# An antibody Fv against a proline-rich loop of a carbohydrate-binding module

The surface covered by this Fv was mostly one loop, in which prolines and a glycine lie among charged and hydrophobic side chains. It belongs to a carbohydrate-binding module family 52 protein from Pleosporales.

Target sequence: MKLLAILSALPFLAAAEDLVWCGNARYYPSKYTCFDGFLCPKTNGEVYLKCGTACYSTRTYYCDSNQQLQIYKPGPEPILYCGGQPYYPSKYACYDTNFLCPILNGSPTLRCDKACYNPNEYSCVNGKLSKPT

Starting Fv: VH: DVQLQESGPSLVKPSQTLSLTCSVTGDSITYGFWSWIRKFPGNRLEYMGYVLNEERTFYNPSLKSRISITRDTSKNQYYLDLNSVTTEDTATYYCANQYFDYWGQGTLVTVSA VL: DIVLTQSPATLSVTPGNSVSLSCRASQSVDKELHWYQQKSHESPRLLIKYASYRESGIPSRFRGRGRGTRFRLSINSVETEDFGMYFCQQSHSELITFGGGTKLEIK

Modelled complex:
């Protein structure tokens, strides 16, 4: 009786999802985001983005067109370009040099193929949206 | 549609502390830089400083020992305290958001005996 | 401190004519130079950011240019609502500074 309860009553394993490849590493999509072989964490509900060789919070930093990490400071917001389209880094993130996804209430949305998605509701695996199981 | 509104006394005596409140609607002050700027008679603007959070503030070095900028996120308000004022602190005081695209209407504070 | 020097101090113009306002920085601010308008009894209004980018809702007759230490704001065909004070502001350093202003007045 207690053996069955231990094996079947592990509801804390609700994040038991399949590992996915990112470059030469495997990861849980609920815990990381893959950017062309580079992993950035998801911590405390915050999704970190890639800039050059670093992961960053969009609440504190933005990534400029030269892949240089910049810290926000008081004053008018810089204008960046994504495939020739101007944008404010507080409102959008630029993926693959030419694809804009909105940042909503300080939380980035991510690219999956030709769409933007909420990483708190979906994961992107092999170009396909899926709900975490 | 962000709105900022300054409030506080319009007259302060020399050597006292000038205390102002900025009330913010249409945005949360939990994130970003929240600033105070003043304009003297004669149209000179001076940046006073900002609050980001309880552990990170910036103060203009000319005011450093006299200035404190604090916030109350539960009231969505932030505050200016300027100690030991003189008549040279007579100015219109503005609060402004992180990007300086929204300003309060300004409040004139006169320092006079 | 980065000092911003605006000239002229006062500029008198007949509506319909064009003007150019100058702002010079004591050291390079790259393109981190912004322009504000302030009319009597109003708060400052952001016009131009990063030397040349118009804020939303600003008429196209306002144009900014410059880089480094020398910046200009042009107003083509000045309208009566354009009279007032104009300030430059730099955000290159953590200590933000403003220029002394240019008063644009009717001739």
């Amino acid at each position: 009786m207690k053996l069955l309860a231990i094996l079947s009553a592990l509801p804390f394993l609700a994040a038991a999802e399949d590992l996915v490849w990112c470059g030469n590493a495997r990861y849980y999509p609920s815990k990381y985001t893959c950017f062309d072989g580079f992993l950035c964490p998801k911590t405390n509900g915050e999704v970190y983005l890639k800039c050059g060789t670093a992961c960053y919070s969009t609440r504190t930093y933005y990534c400029d067109s030269n892949q240089q990490l910049q810290i926000y400071k008081p004053g008018p917001e810089p204008i960046l370009y994504c495939g020739g389209q101007p944008y404010y880094p507080s409102k959008y993130a630029c993926y693959d040099t030419n694809f804009l996804c909105p940042i909503l209430n300080g939380s980035p949305t991510l690219r999956c193929d030709k769409a933007c998605y909420n990483p708190n509701e979906y994961s992107c695996v092999n170009g396909k949206l899926s709900k975490p199981t | 549609d962000v709105q900022l509104q300054e409030s506080g006394p319009s007259l302060v005596k020399p050597s006292q502390t000038l205390s102002l409140t900025c009330s913010v609607t249409g945005d949360s002050i939990t994130y970003g830089f929240w600033s105070w700027i003043r304009k003297f008679p004669g149209n000179r603007l001076e940046y006073m400083g900002y609050v980001l959070n309880e552990e990170r503030t910036f103060y203009n070095p000319s005011l450093k020992s006299r200035i404190s900028i604090t916030r109350d996120t539960s009231k969505n308000q932030y505050y200016l305290d300027l100690n030991s004022v003189t008549t040279e602190d007579t100015a219109t005081y503005y609060c402004a958001n992180q990007y300086f695209d929204y300003w309060g209407q300004g409040t004139l504070v006169t320092v006079s005996a | 401190d980065i000092v911003l020097t605006q000239s002229p101090a006062t500029l008198s113009v007949t509506p319909g004519n064009s003007v150019s306002l100058s702002c010079r920085a004591s050291q390079s601010v790259d393109k981190e130079l912004h322009w504000y308008q302030q009319k009597s009894h109003e708060s400052p209004r952001l016009l131009i950011k990063y030397a040349s980018y118009r804020e939303s809702g600003i008429p196209s007759r306002f144009r900014g240019r410059g880089r480094g230490t020398r910046f200009r704001l042009s107003i083509n065909s000045v309208e009566t609502e354009d009279f007032g004070m104009y300030f430059c502001q730099q955000s290159h350093s953590e200590l933000i500074t403003f220029g002394g202003g240019t008063k644009l007045e009717i001739k």

Every structure and binding effect described here was computed, and none was measured. Numbering runs sequentially along each chain and follows no antibody scheme.

## The heavy-chain edge and light-chain framework

The first variant made heavy-chain p.Arg56Lys in CDR-H2, where the arginine only grazed target Ile71. Predicted binding was unchanged from the start. The lysine found no lasting contact, suggesting that this position contributed little.

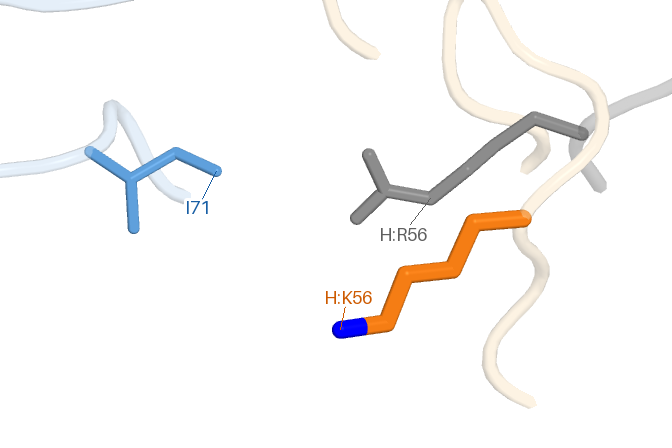
Heavy-chain p.Arg56Lys near target Ile71, with the old side chain gray, the new one orange and the target blue. Only one of the repeated predictions is pictured each time, with dashes for its possible hydrogen bonds; a bond that most other predictions lack is treated as absent in the text.

Light-chain p.Lys49Arg altered a framework lysine that lay against target Pro76, Ile79 and Tyr88 and hydrogen-bonded to the last. Computed binding went up, making this the best design so far. Arginine kept those contacts and added a hydrogen bond to the backbone of target Glu77, probably because its guanidinium group offers more reach and more donors.

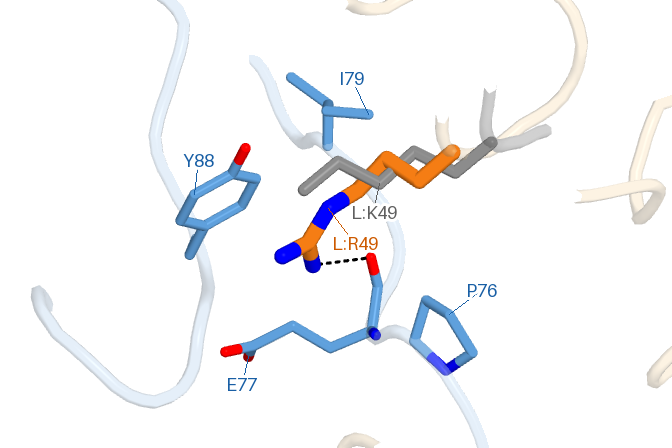
Light-chain p.Lys49Arg with target Pro76, Glu77, Ile79 and Tyr88.

## CDR-H3 and the aromatics around the loop

Heavy-chain p.Tyr99Asn replaced a CDR-H3 ring that rested on target Tyr72, Glu77 and Ser90. The modelled interaction stayed about the same, and the swap was not kept. Asparagine touched target Pro76 and hydrogen-bonded to both the backbone and side chain of Glu77, perhaps offsetting the lost ring packing.

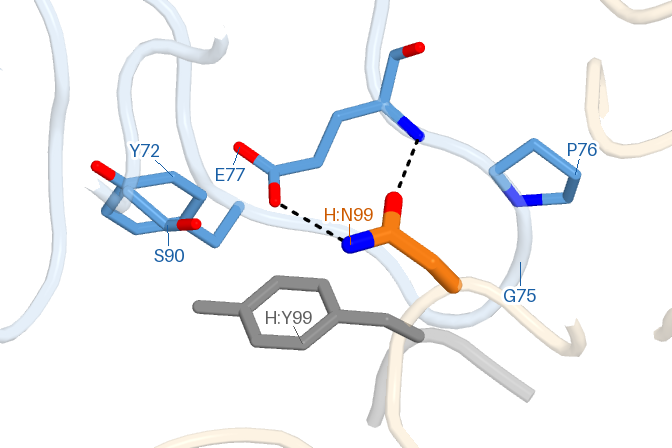
Heavy-chain p.Tyr99Asn with target Tyr72, Pro76, Glu77 and Ser90.

Heavy-chain p.Tyr99Ile removed the same ring from the same partners. Predicted binding was reduced. Isoleucine touched only target Glu77, apparently giving up tyrosine's broad packing without supplying asparagine's hydrogen bonds.

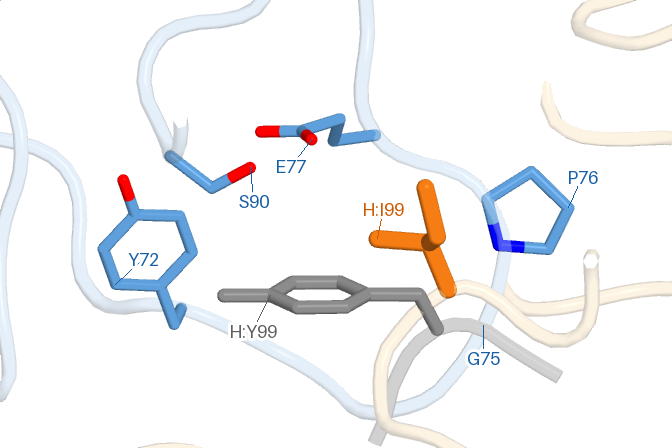
Heavy-chain p.Tyr99Ile with target Tyr72, Glu77 and Ser90.

The next variant combined heavy-chain p.Tyr31Lys (CDR-H1) and p.Tyr50Asn (CDR-H2) with light-chain p.Tyr50Asn (CDR-L2). The heavy-chain rings had touched target Arg59 and Pro74, respectively, while the light-chain ring covered target Pro76 to Pro78 and hydrogen-bonded to the Pro76 backbone. Computed binding went down sharply. The lysine, possibly repelled by target Arg59, had no stable partner, and the heavy-chain asparagine scarcely reached Pro74. The light-chain asparagine made only a hydrogen bond to the target Glu77 backbone. Lost ring packing was a likely cause, though no single swap could be blamed.

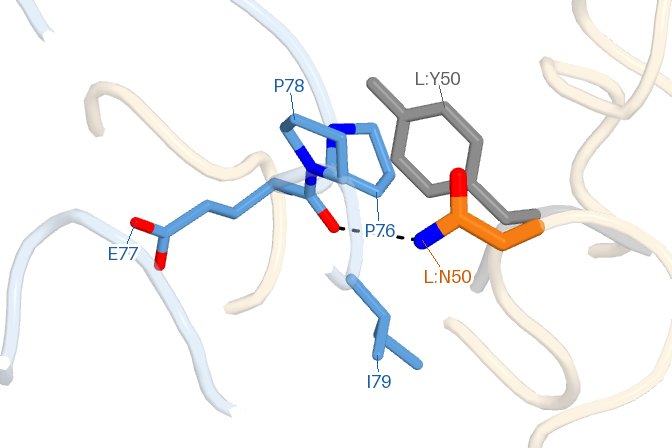
Light-chain p.Tyr50Asn with target Pro76, Glu77 and Pro78.

Heavy-chain p.Phe100Trp came with light-chain p.Tyr50Leu and p.Tyr53Glu. The CDR-H3 phenylalanine had covered target Pro74 to Pro76. In CDR-L2, Tyr50 had covered target Pro76 to Pro78, and Tyr53 had touched target Ile79 and hydrogen-bonded to Tyr81. The modelled interaction got much weaker. Of those target partners, tryptophan retained only Gly75, leucine Pro78 and glutamate Ile79. Together the swaps seemed to spoil the fit around the prolines.

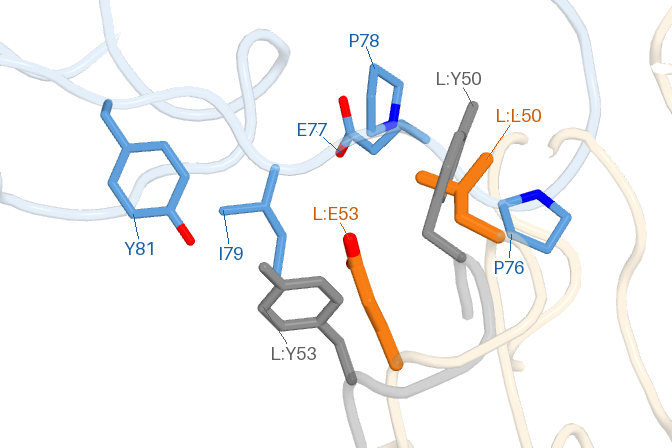
Light-chain p.Tyr50Leu and p.Tyr53Glu with target Pro76, Pro78, Ile79 and Tyr81.

## Around target Pro74 and its flanks

Light-chain p.Ile96Met changed a CDR-L3 residue in contact with target Pro74. Predicted binding held steady. Methionine met the same proline, so either hydrophobic shape appeared adequate.

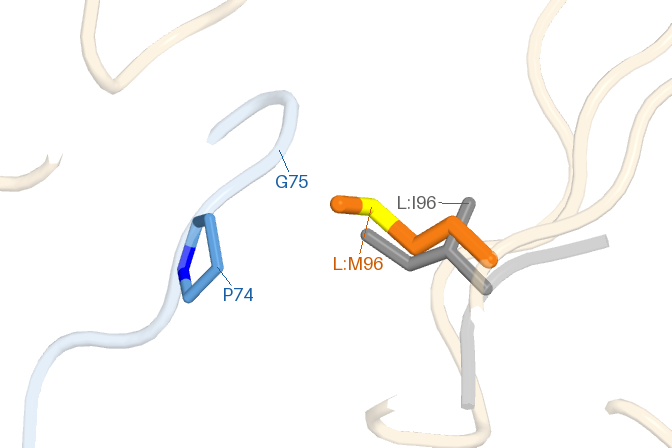
Light-chain p.Ile96Met with target Pro74 and Gly75.

In CDR-H1, heavy-chain p.Phe33Tyr added a hydroxyl to a ring lying along target Tyr72, Lys73 and Pro74. Predicted binding improved, and the swap joined light-chain Arg49 in the best design so far. Tyrosine preserved the packing and hydrogen-bonded to the backbone of target Tyr72, the likely source of the gain.

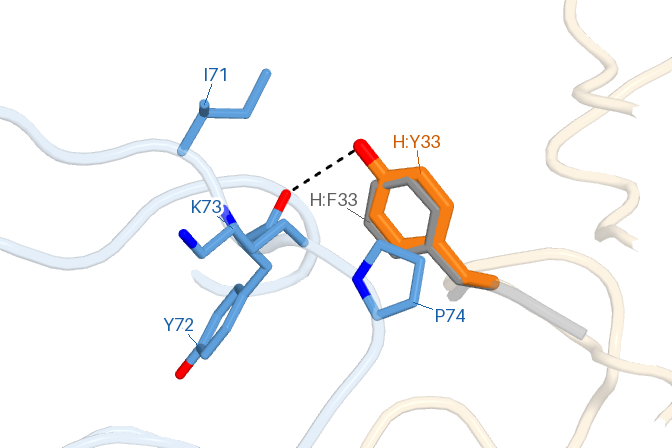
Heavy-chain p.Phe33Tyr with target Tyr72, Lys73 and Pro74.

Light-chain p.Tyr50His exchanged the ring that now touched target Glu77 and Pro78 and bonded to the Pro76 backbone. Computed binding stayed level. Histidine reproduced these contacts, suggesting that a smaller polar ring could do the same job.

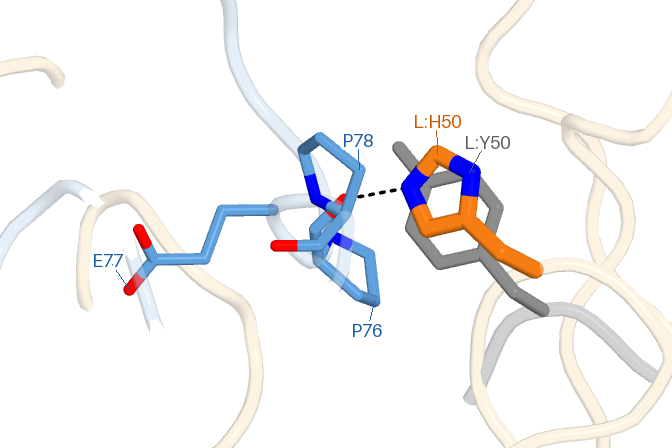
Light-chain p.Tyr50His with target Pro76, Glu77 and Pro78.

Heavy-chain p.Tyr31Phe took the hydroxyl off the ring beside target Arg59. This left predicted binding unchanged. Phenylalanine still leaned on the arginine, so the hydroxyl looked dispensable.

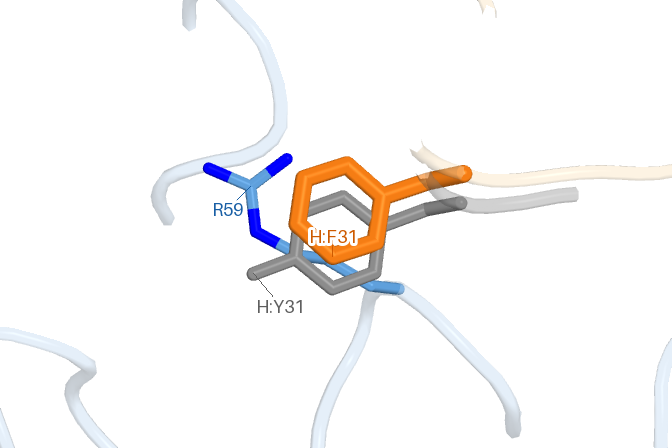
Heavy-chain p.Tyr31Phe with target Arg59.

## Both walls of the binding groove

Heavy-chain p.Tyr99Asn returned alongside light-chain p.Ser91Thr and p.Ile96Leu in CDR-L3. The tyrosine had touched target Tyr72, Glu77 and Ser90, the serine backbone had bonded to target Lys73, and the isoleucine had met target Pro74. The modelled interaction got stronger, and all three swaps entered the best design so far. Asparagine again hydrogen-bonded to target Glu77, threonine kept the Lys73 bond while adding packing against Gly75, and leucine stayed on Pro74. The asparagine had earlier been neutral alone, so the gain may have involved the light-chain swaps or the combination.

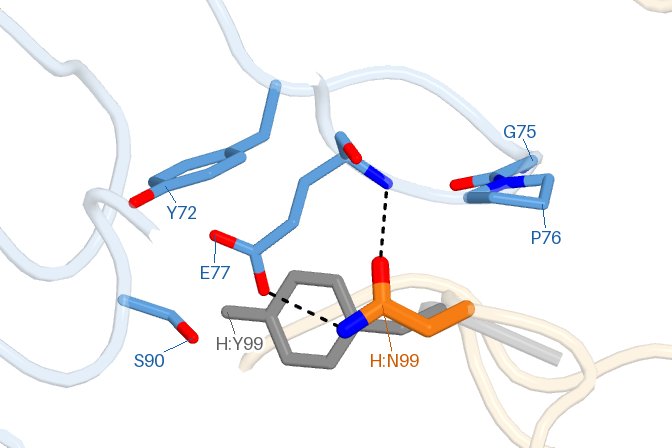
Heavy-chain p.Tyr99Asn with target Gly75, Pro76 and Glu77.

Light-chain p.Tyr53Phe changed a ring whose only partner by then was target Ile79. Computed binding was essentially the same. Phenylalanine maintained that hydrophobic contact, which presumably needed no hydroxyl.

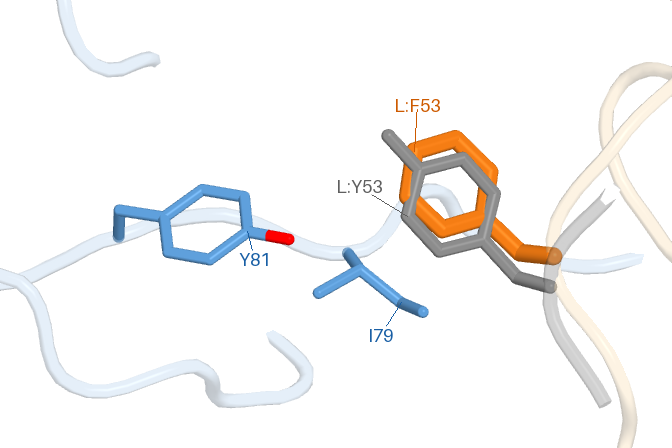
Light-chain p.Tyr53Phe with target Ile79 and Tyr81.

Heavy-chain p.Tyr50Trp enlarged a ring resting on target Pro74. The modelled interaction was neither stronger nor weaker. Tryptophan reached only that same proline, so its extra surface seemed to go unused.

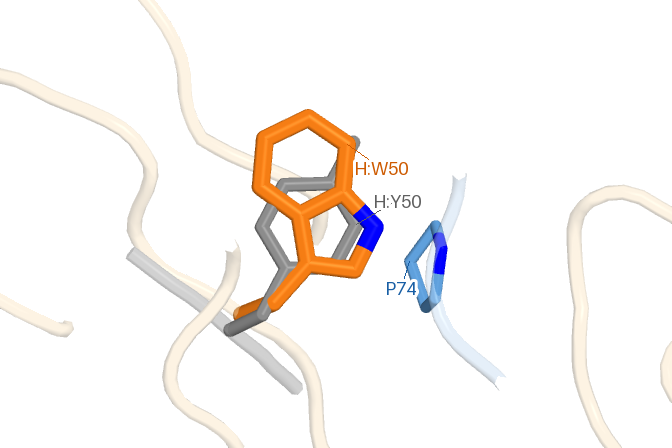
Heavy-chain p.Tyr50Trp with target Pro74.

Heavy-chain p.Tyr33Glu replaced the ring that spanned target Tyr72 to Pro74 and bonded to the Tyr72 backbone. Predicted binding was greatly reduced. Glutamate touched the same residues but lost the hydrogen bond, and new contacts elsewhere did not compensate. A carboxylate is costly to bury and was probably a poor substitute for a flat ring.

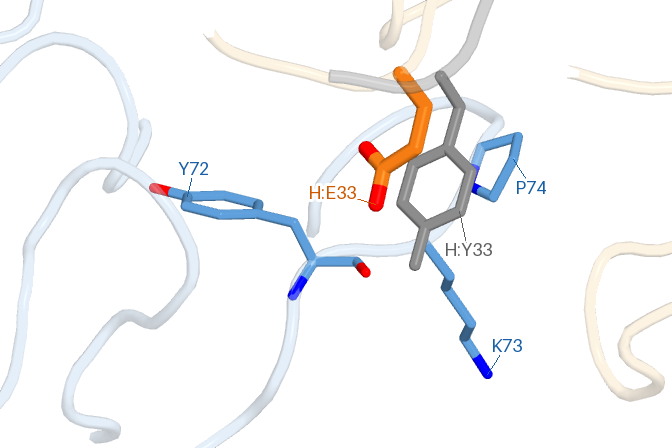
Heavy-chain p.Tyr33Glu with target Tyr72, Lys73 and Pro74.

## The rim and the light-chain face

Heavy-chain p.Tyr31Trp and p.Asn99Gln were combined with light-chain p.Tyr53Glu. On the target, the old residues had respectively touched Arg59, bonded to Glu77 beside Pro76, and rested on Ile79. There was no real change in computed binding. Tryptophan spread across target Arg59, Tyr72, Ser90, Asn105 and Gly106, and glutamate bonded to the Ile79 backbone. Glutamine held the target Glu77 backbone but lost the side-chain bond and the Pro76 contact. Gains and losses may have cancelled.

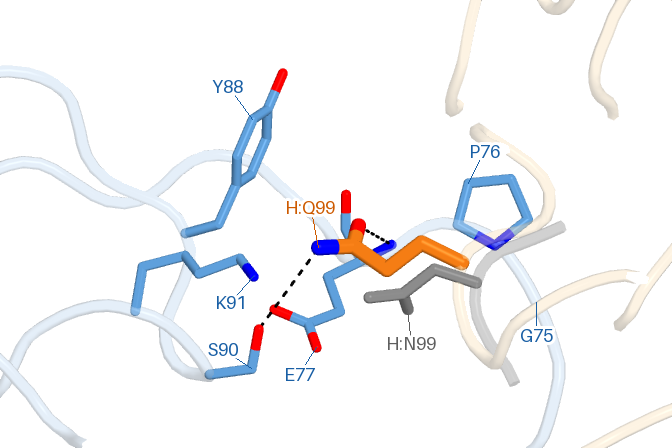
Heavy-chain p.Asn99Gln with target Pro76 and Glu77.

Another variant carried light-chain p.Arg49Val, p.Tyr50Leu and p.Thr91Lys. The arginine had engaged target Pro76, Glu77, Ile79 and Tyr88, the tyrosine Pro76 to Pro78, and the threonine Lys73 and Gly75. The modelled interaction became far weaker. The complex could not be placed reliably, leaving the new contacts unknown. Lost packing and a positive charge near target Lys73 were possible causes.

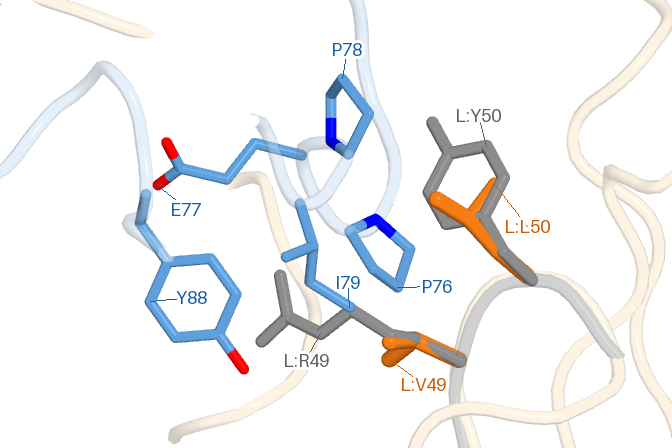
Light-chain p.Tyr50Leu and p.Arg49Val, overlaid on the earlier design's pose, with target Pro76 to Ile79 and Tyr88.

Light-chain p.Tyr50Phe, p.Gln89Met and p.Thr91Ser altered the ring over target Pro76 to Pro78, a CDR-L3 glutamine that brushed Pro76, and the threonine beside Lys73 and Gly75. Predicted binding was unchanged. Phenylalanine kept the packing without the hydrogen bond, methionine remained marginal, and serine held target Lys73 but not Gly75. This hinted that the ring mattered more than its hydroxyl.

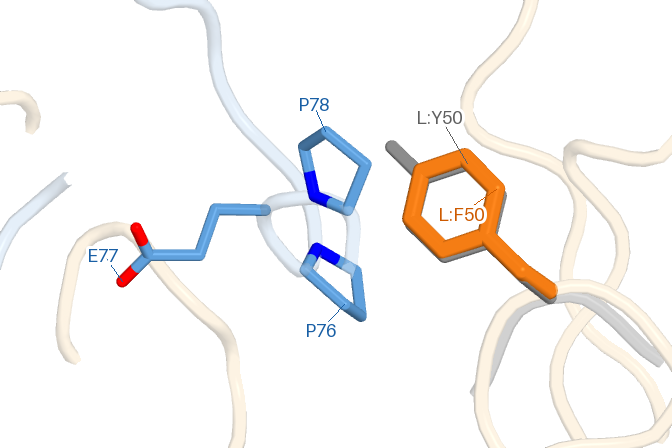
Light-chain p.Tyr50Phe with target Pro76, Glu77 and Pro78.

## The whole interface

The best design overall carried heavy-chain p.Phe33Tyr and p.Tyr99Asn with light-chain p.Lys49Arg, p.Ser91Thr and p.Ile96Leu. Its predicted binding was greatly improved over the start, and its interface was modelled with confidence.

Final Fv: VH: DVQLQESGPSLVKPSQTLSLTCSVTGDSITYGYWSWIRKFPGNRLEYMGYVLNEERTFYNPSLKSRISITRDTSKNQYYLDLNSVTTEDTATYYCANQNFDYWGQGTLVTVSA VL: DIVLTQSPATLSVTPGNSVSLSCRASQSVDKELHWYQQKSHESPRLLIRYASYRESGIPSRFRGRGRGTRFRLSINSVETEDFGMYFCQQTHSELLTFGGGTKLEIK

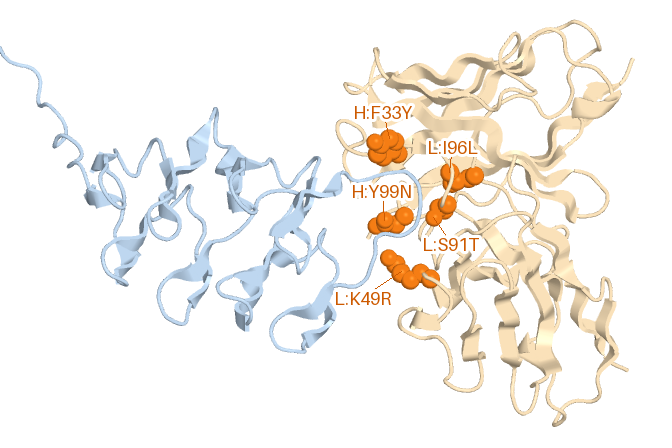
The final complex, with the target pale blue, the binder pale orange and side chains that differ from the start as orange spheres.

The predictions favored rings against the target's prolines and hydrogen-bond donors facing the loop's backbone. The clearest cases were heavy-chain Tyr33, bonding to target Tyr72, and light-chain Arg49, bonding to target Glu77. Heavy-chain position 99 suited tyrosine's packing or asparagine's hydrogen bonds. Heavy-chain positions 31 and 50 and light-chain positions 50 and 53 accepted alternative rings, and light-chain position 96 took several hydrophobic side chains. Light-chain Glu32 formed a salt bridge with target Lys73 but was never varied.

The predictions argued against glutamate at heavy-chain position 33 and isoleucine at heavy-chain position 99. Every variant without a ring at light-chain position 50 also had much weaker computed binding, although each carried other swaps too.